Interviewer: The target is a VOC domain-containing protein from Microbacteriaceae: MKPTYIYLPTDDLARSSRYYRETLGLEEAWREGDDTVAFAVPGGGLQLMLSTAPGAQGVMYLVPSVQQFLDSRHAITVVSPPEAIPGGVVVGLEDVSGNAFYVFDQVDPEAPAGS

The starting antibody Fv is: VH: EVQLQQSGPELEKPGASVKISCMASGYTFTNHFMNWVKQSNGKSLEWIGNIDSYTGETRYNQKFKDKATLTVDKSSSTAYMQLKSLTSEDSAVYYCARSGGIFFGLGVFAYWGQGTSVTVSS VL: DIVMTQSPATLSVTPGDRVSLSCRASQSVGKKLHWYQQKSHESPRLLIKYVKPINIPSRFSGSGSGSDFTLSINSVEPEDVGVYYCQNGKDYPFTFGSGTKLEIK

Here is the predicted structure of the unmutated complex.
Amino acid sequence: MKPTYIYLPTDDLARSSRYYRETLGLEEAWREGDDTVAFAVPGGGLQLMLSTAPGAQGVMYLVPSVQQFLDSRHAITVVSPPEAIPGGVVVGLEDVSGNAFYVFDQVDPEAPAGS
Amino acid sequence: EVQLQQSGPELEKPGASVKISCMASGYTFTNHFMNWVKQSNGKSLEWIGNIDSYTGETRYNQKFKDKATLTVDKSSSTAYMQLKSLTSEDSAVYYCARSGGIFFGLGVFAYWGQGTSVTVSS
Amino acid sequence: DIVMTQSPATLSVTPGDRVSLSCRASQSVGKKLHWYQQKSHESPRLLIKYVKPINIPSRFSGSGSGSDFTLSINSVEPEDVGVYYCQNGKDYPFTFGSGTKLEIK
């Protein structure tokens, strides 16, 4: 499991984006329209992902396969069923204390080396 | 600015095939699914299917699985839908529609093409 | 397939009226319910995603969860004329309601 994003839902992407950029001084890593803005976190490897999609905030972990991750484990609580993303799948999970987290896989033959 | 530009109107005879194009600009084409929607009689909206622009993987509404074939050309940022064995019931306006977000919003149709009218004469 | 049922089929109103458009899903869609506006001779336009408005006039609001949803316009303007579609965004196939036509008397 590789922590890759922290998903942060927002009802006002523009206002939240200004906060992380201007008040916290973070660099925007990428964006998609009025849906998602991601910020780089000092120390590398992890990004904050602001999104208008509703849900619980949580860490998103990259795995080799969501299906294999789920099949090899028992007592995992699924709170958001597997959903297709370009080149992969994402699933919403919950730990025994009710904390949300996400696991995803994604084929990326053009991913930068060492990123 | 996201834009989806579709090919022009089609007039065909029963039994023919037609291929509609949807050229995308203003975003990274491989980061979103492309959907296709049929509108009959200016009212009924029906989802035909979608295609993962990254992998070319498709999903079809069962109603259209033997009618429509979805493809993409990543080098031209263009999605295609082919309709085969046309009948008068295929006469409609067809839209391409891009899904909403990268990780979320698969079922959100955030941007739409202008539509392509297909008319099948009797 | 999740069947989306909209009512009424047509709303004839006077500018300034408050209106509500109903959408019912045959199975729960949670909050993955979206609304589109289609004006005459135009493509559908995403108006509301996940029950909530996006970049649209504040007179539009959405509510509901699960199976029962409402689009409200608190003071109808002449430019609001068109057909409003709700859409199941939860499961394949993504299905649409039959639409509610909003028109001015």

Designer: All structures and binding effects here are inferred by computation rather than observed.

Interviewer: Numbering each chain sequentially, what affinity change is expected with tyrosine in place of heavy Thr30?

Designer: None to speak of. This CDR-H1 threonine only brushes target Pro86. Tyrosine also reaches target Pro112, but grips neither, so the starting design remains the incumbent.

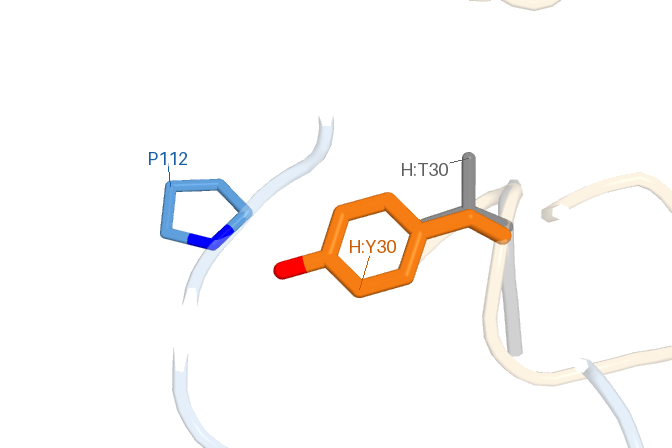
Tyrosine in place of heavy Thr30 near target Pro112, with the old side chain gray, the new one orange and the target blue. The close-ups each come from a single predicted structure, whose polar contacts are dashed; a bond that most other predictions lack is treated as absent in the text.

Interviewer: Does serine in place of heavy Leu106 disrupt association?

Designer: Yes, it is predicted to. This CDR-H3 leucine rests against target Glu83, whereas serine just grazes target Ala84. Elsewhere, heavy Arg98 loses its salt bridge to target Glu32, and light Lys49 its hydrogen bond to target Thr52, so the cost may not be local. Leucine stays.

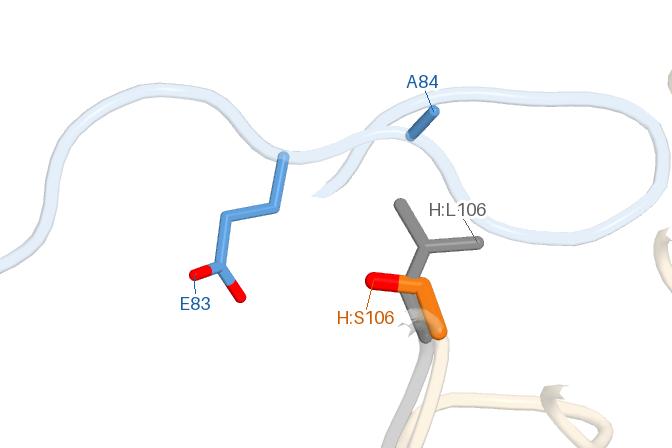
Serine in place of heavy Leu106, with target Glu83 and Ala84.

Interviewer: Suppose isoleucine were in place of heavy Asp52. Would this be a poorer binder?

Designer: Yes, a far poorer one in the prediction, with no reliable pose. The CDR-H2 aspartate lies against target Pro86 and hydrogen-bonds to the backbone of target Gly87. Isoleucine's side chain cannot make that bond, a likely reason for the loss.

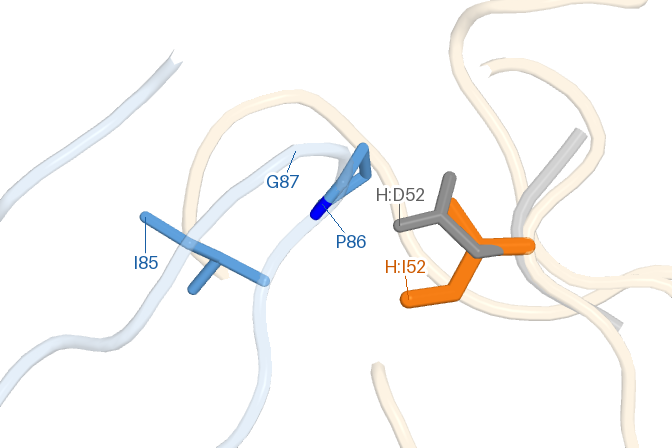
Isoleucine in place of heavy Asp52, with target Ile85, Pro86 and Gly87.

Interviewer: Is binding lower or higher with leucine in place of heavy Phe104 and phenylalanine in place of heavy Tyr111?

Designer: Much lower, as modelled, and the candidate has no dependable pose. In CDR-H3, Phe104 sits against target Tyr7, Met49 and Ala53, while Tyr111 skims target Gly33 and Asp34. Losing the ring on that hydrophobic patch is plausibly costly, but the mutations aren't separated.

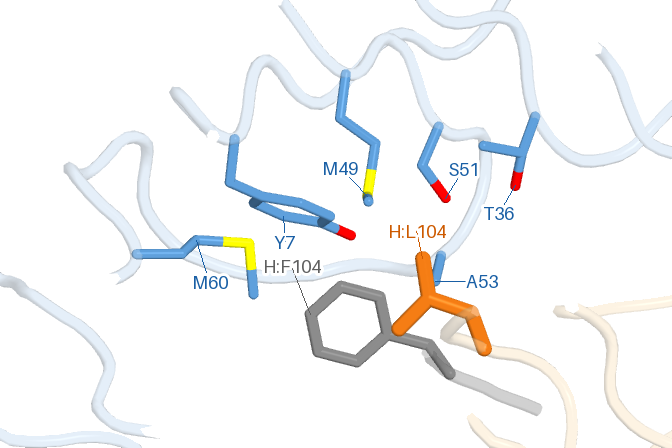
Leucine in place of heavy Phe104, with target Tyr7, Met49 and Ala53.

Interviewer: Is arginine in place of heavy Tyr54 an upgrade over the incumbent?

Designer: Yes, a predicted upgrade, and it becomes the incumbent. The CDR-H2 tyrosine leans on target Val107 and Asp108. Arginine lies along target Pro86, Gln106 and Val107 and hydrogen-bonds to the backbones of Pro86 and Val107. A long hydrogen-bond donor seems to suit these exposed carbonyls. Heavy Arg98 loses its bridge to target Glu32, which gains a hydrogen bond from heavy Thr28.

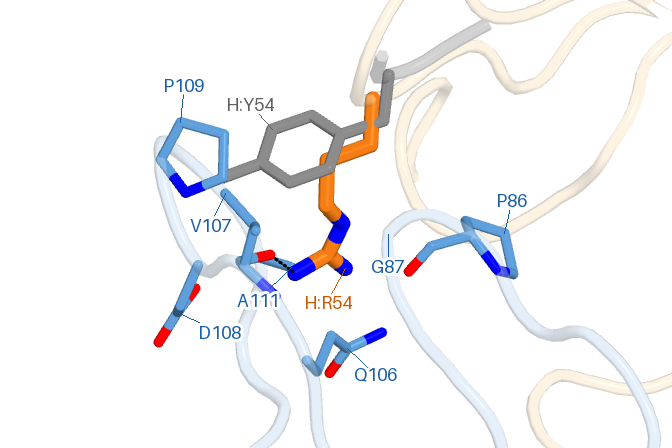
Arginine in place of heavy Tyr54, with target Pro86, Gln106, Val107 and Asp108.

Interviewer: What change is expected with alanine in place of heavy Arg54 and arginine in place of light Tyr50?

Designer: A large decrease in predicted affinity. Alanine cannot supply arginine's hydrogen bonds and hardly reaches target Pro86 and Gly87. The new CDR-L2 arginine meets target Pro54 as tyrosine does, but neighbouring light Lys49 loses its salt bridge to target Asp35. Either mutation could contribute, and neither is kept.

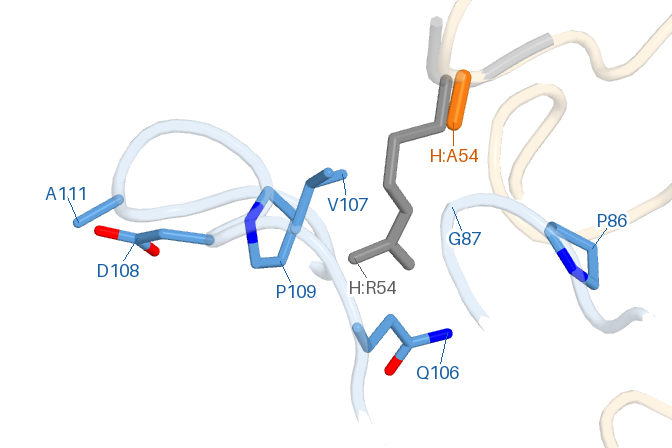
Alanine in place of heavy Arg54, with target Pro86, Gly87 and Val107.

Interviewer: Does valine in place of heavy Phe33 disrupt association?

Designer: Yes, the modelled association weakens. This CDR-H1 ring spans target Ala84, Ile85 and Pro86, and valine retains only Pro86. Heavy Arg54 also lets go of that proline. Valine seems too small to cover the stretch.

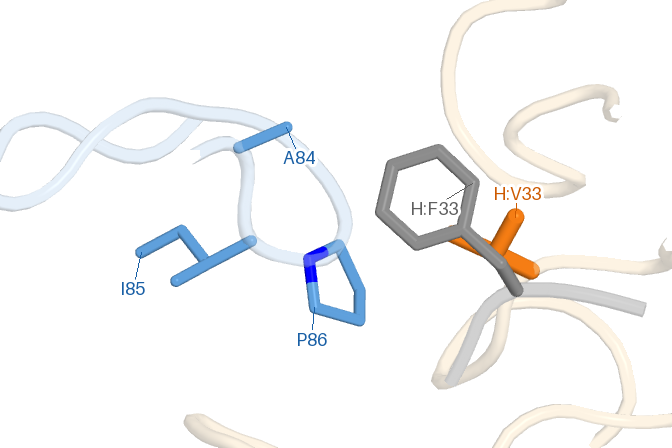
Valine in place of heavy Phe33, with target Ala84, Ile85 and Pro86.

Interviewer: Suppose we had methionine in place of heavy Phe33 and histidine in place of light Tyr50. Would it bind more poorly?

Designer: Yes, it is expected to. Methionine keeps target Ala84 and Ile85 but misses Pro86, while histidine preserves the contact with target Pro54. As with valine, coverage is partial, which suggests a broad ring fits best, though histidine may share the blame.

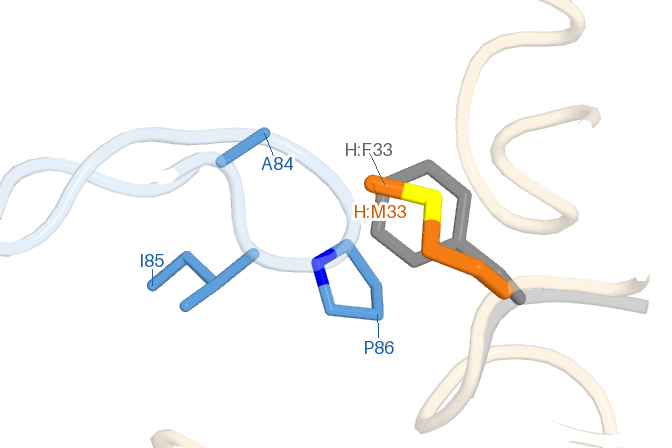
Methionine in place of heavy Phe33, with target Ala84, Ile85 and Pro86.

Interviewer: Is binding lower or higher with asparagine in place of heavy Asp52?

Designer: Lower, by prediction. Asparagine still touches target Pro86, but bonds to its backbone instead of Gly87's, and heavy Arg54 loses its own bond to Pro86. Aspartate accepts hydrogen bonds while asparagine can also donate, so matching size apparently doesn't preserve this arrangement.

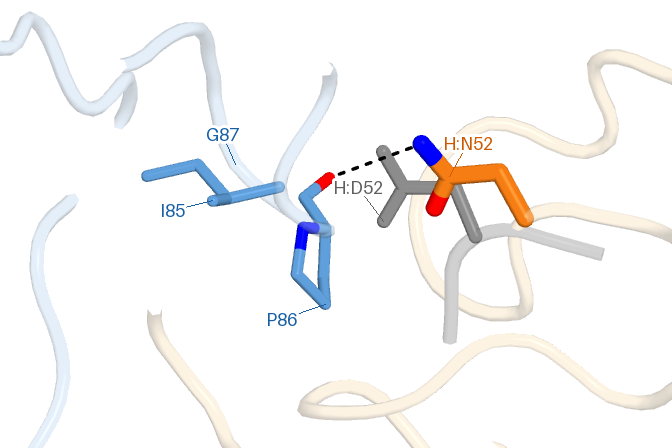
Asparagine in place of heavy Asp52, with target Ile85, Pro86 and Gly87.

Interviewer: Is valine in place of heavy Thr55, with leucine in place of heavy Arg98, an upgrade?

Designer: No, a large predicted downgrade, with no convincing pose. Thr55 in CDR-H2 only grazes target Gly87, but Arg98 in CDR-H3 forms a salt bridge with target Asp35 in the incumbent. Removing a positive charge beside that acidic patch is the likelier cause, though it isn't isolated.

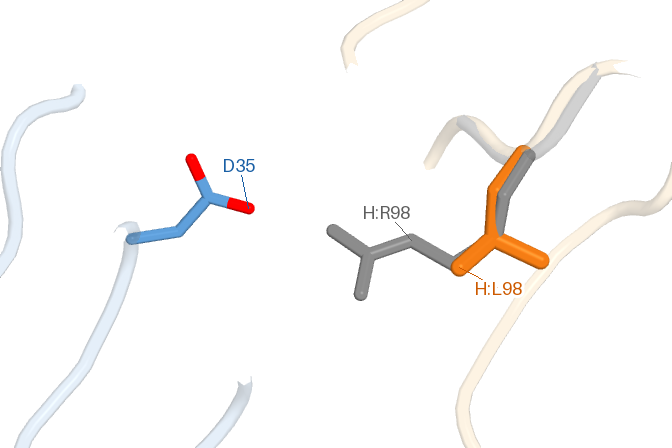
Leucine in place of heavy Arg98, laid onto the incumbent's pose, with target Asp35.

Interviewer: What affinity change is expected with asparagine in place of heavy Leu106 and methionine in place of heavy Tyr111?

Designer: Essentially none, so the incumbent stands. Asparagine still lies against target Glu83 but lacks the backbone hydrogen bond leucine has there. Methionine gives up tyrosine's bond to the backbone of target Asp34. The pose shifts, and heavy Phe104 gains target Met49 and Ser51, perhaps compensating.

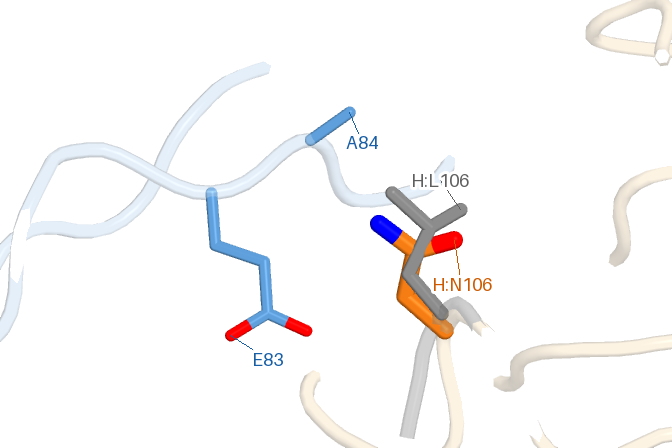
Asparagine in place of heavy Leu106, with target Glu83 and Ala84.

Interviewer: Do phenylalanine in place of heavy Ile102 and tyrosine in place of heavy Phe104 disrupt association?

Designer: Yes, severely in the model. Ile102 lies against target Trp30 and Glu32, but its replacement moves into the pocket that heavy Phe103 occupies, which then loses target Tyr5 and Ile85. The tyrosine leaves target Tyr7, Val90 and Tyr102 and hydrogen-bonds to target Thr52 and the Ala53 backbone. Those bonds apparently cannot repay the rearranged packing of CDR-H3.

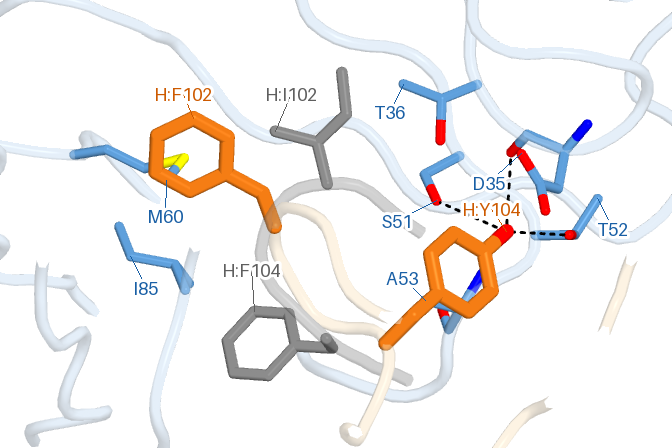
Phenylalanine and tyrosine in place of heavy Ile102 and Phe104, with target Thr52, Ala53, Met60 and Ile85.

Interviewer: Suppose isoleucine were in place of heavy Phe103 and proline in place of heavy Gly105. Would this be a poorer binder?

Designer: Yes, a much poorer one, as computed. Phe103 fills a hydrophobic pocket of target Tyr5, Met49, Met60, Ile85, Val90 and Phe104. Isoleucine keeps the methionines but slides toward target Tyr7 and Ala53. Proline, lacking an amide hydrogen, loses glycine's backbone bond to target Glu83. Either could unseat the loop.

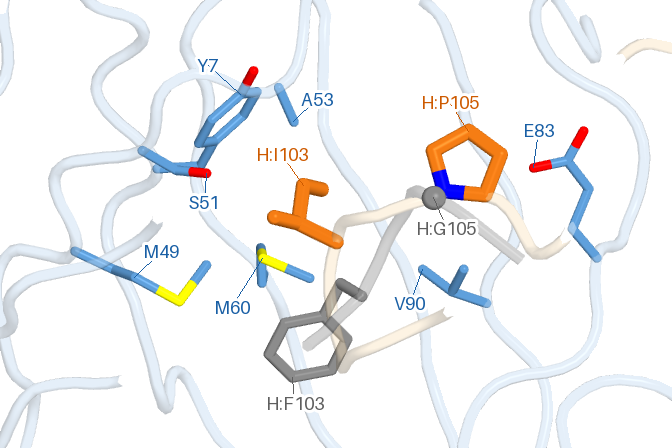
Isoleucine and proline in place of heavy Phe103 and Gly105, with target Tyr7, Met49, Met60 and Glu83.

Interviewer: Is binding lower or higher with phenylalanine in place of heavy Tyr27?

Designer: Neither; the prediction is about the same, and tyrosine stays. Both rings only skim target Glu32 from CDR-H1, so the hydroxyl seems dispensable. The backbone bonds from heavy Gly105 and Leu106 to target Glu83 also disappear without evident cost.

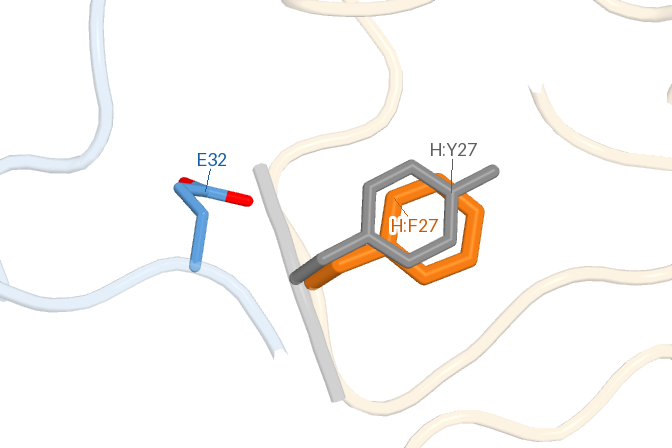
Phenylalanine in place of heavy Tyr27, with target Glu32.

Interviewer: Is tryptophan in place of heavy Phe103, with leucine in place of heavy Tyr111, an upgrade?

Designer: No, a predicted downgrade. Tryptophan touches the same pocket residues as phenylalanine, so its bulk finds no new partners. Leucine loses the bond to target Asp34, and heavy Arg54 its bond to target Pro86. The contacts don't settle which mutation is responsible.

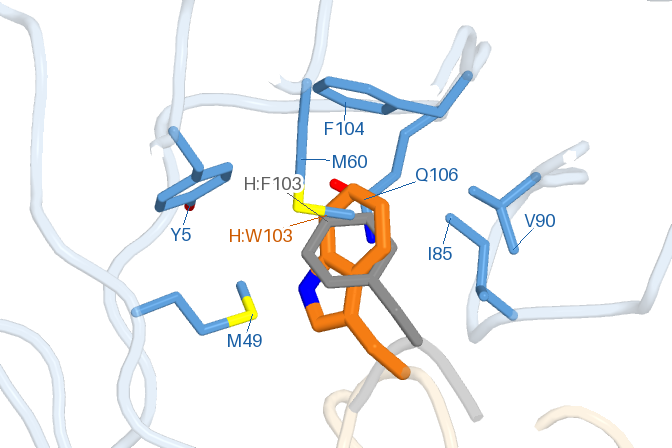
Tryptophan in place of heavy Phe103, with target Tyr5, Met49, Met60, Ile85, Val90 and Phe104.

Interviewer: What change is expected with tyrosine in place of heavy Asp52 and asparagine in place of heavy Gly105?

Designer: A steep fall in predicted affinity, with no trustworthy pose. Tyrosine may crowd target Pro86 and Gly87, where aspartate fits closely, and asparagine adds a side chain where glycine's backbone bonds to target Glu83. The other replacements of Asp52 make it a suspect, but either mutation could matter.

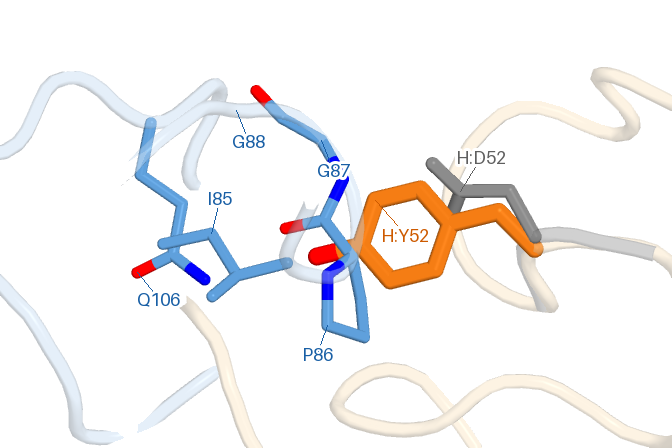
Tyrosine in place of heavy Asp52, laid onto the incumbent's pose, with target Ile85, Pro86 and Gly87.

Interviewer: Do alanine in place of heavy Gly100 and alanine in place of heavy Leu106 disrupt association?

Designer: No, predicted association improves, and both are carried forward. Gly100 in CDR-H3 brushes target Asp35, and Ala100 also brushes target Glu32. Ala106 gives up leucine's contacts with target Glu83. Elsewhere, heavy Arg98 regains its bridge to target Glu32 and light Lys49 bonds to the target Asp34 backbone, while heavy Arg54 releases target Pro86. Replacing glycine may steady the loop, but neither mutation can be credited alone.

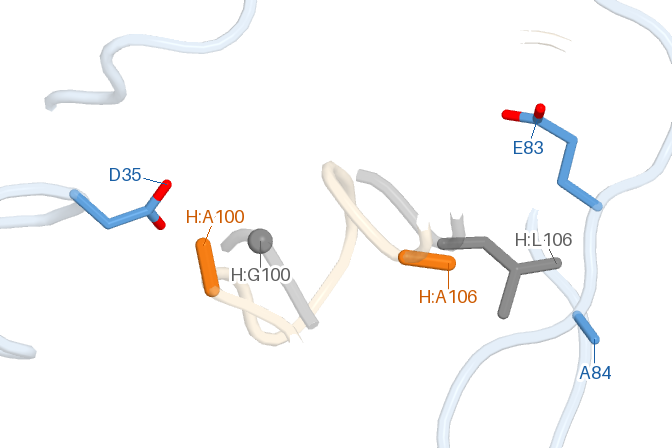
Alanines in place of heavy Gly100 and Leu106, with target Asp35, Glu83 and Ala84.

Interviewer: Which design is best overall?

Designer: That candidate, carrying heavy Arg54, Ala100 and Ala106. It has a confidently modelled interface and is predicted to bind far better than the start. Its sequence is: VH: EVQLQQSGPELEKPGASVKISCMASGYTFTNHFMNWVKQSNGKSLEWIGNIDSRTGETRYNQKFKDKATLTVDKSSSTAYMQLKSLTSEDSAVYYCARSAGIFFGAGVFAYWGQGTSVTVSS VL: DIVMTQSPATLSVTPGDRVSLSCRASQSVGKKLHWYQQKSHESPRLLIKYVKPINIPSRFSGSGSGSDFTLSINSVEPEDVGVYYCQNGKDYPFTFGSGTKLEIK

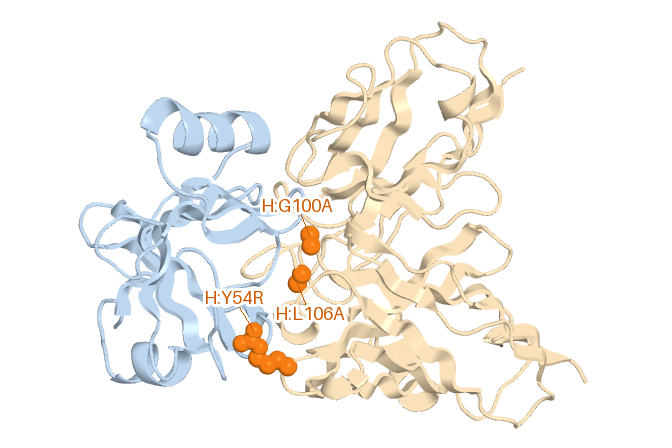
The final complex, with the target pale blue, the binder pale orange and the changed side chains as orange spheres.

Interviewer: What does this target want from a binder?

Designer: The predictions favor a hydrophobic CDR-H3 tip: heavy Phe103 in the pocket around target Met60 and Ile85, heavy Phe104 against target Tyr7, and heavy Ile102 on target Trp30. Around target Pro86, they favor a broad ring at heavy 33, aspartate at heavy 52, and arginine at heavy 54 reaching the backbone of target Val107 and Asp108.

The acidic rim pairs with positive charges: heavy Arg98 with target Glu32, light Lys49 with target Asp35, and light Lys32 with target Glu83. Light Tyr50 covers target Thr52 through Pro54.

Heavy 27 and 30 tolerate the changes tried, and the effect at heavy 106 appears to depend on accompanying mutations. The predictions argue against replacing heavy Asp52 or shrinking heavy Phe33 and, on evidence from paired mutations only, against reshaping the CDR-H3 tip or removing heavy Arg98's charge.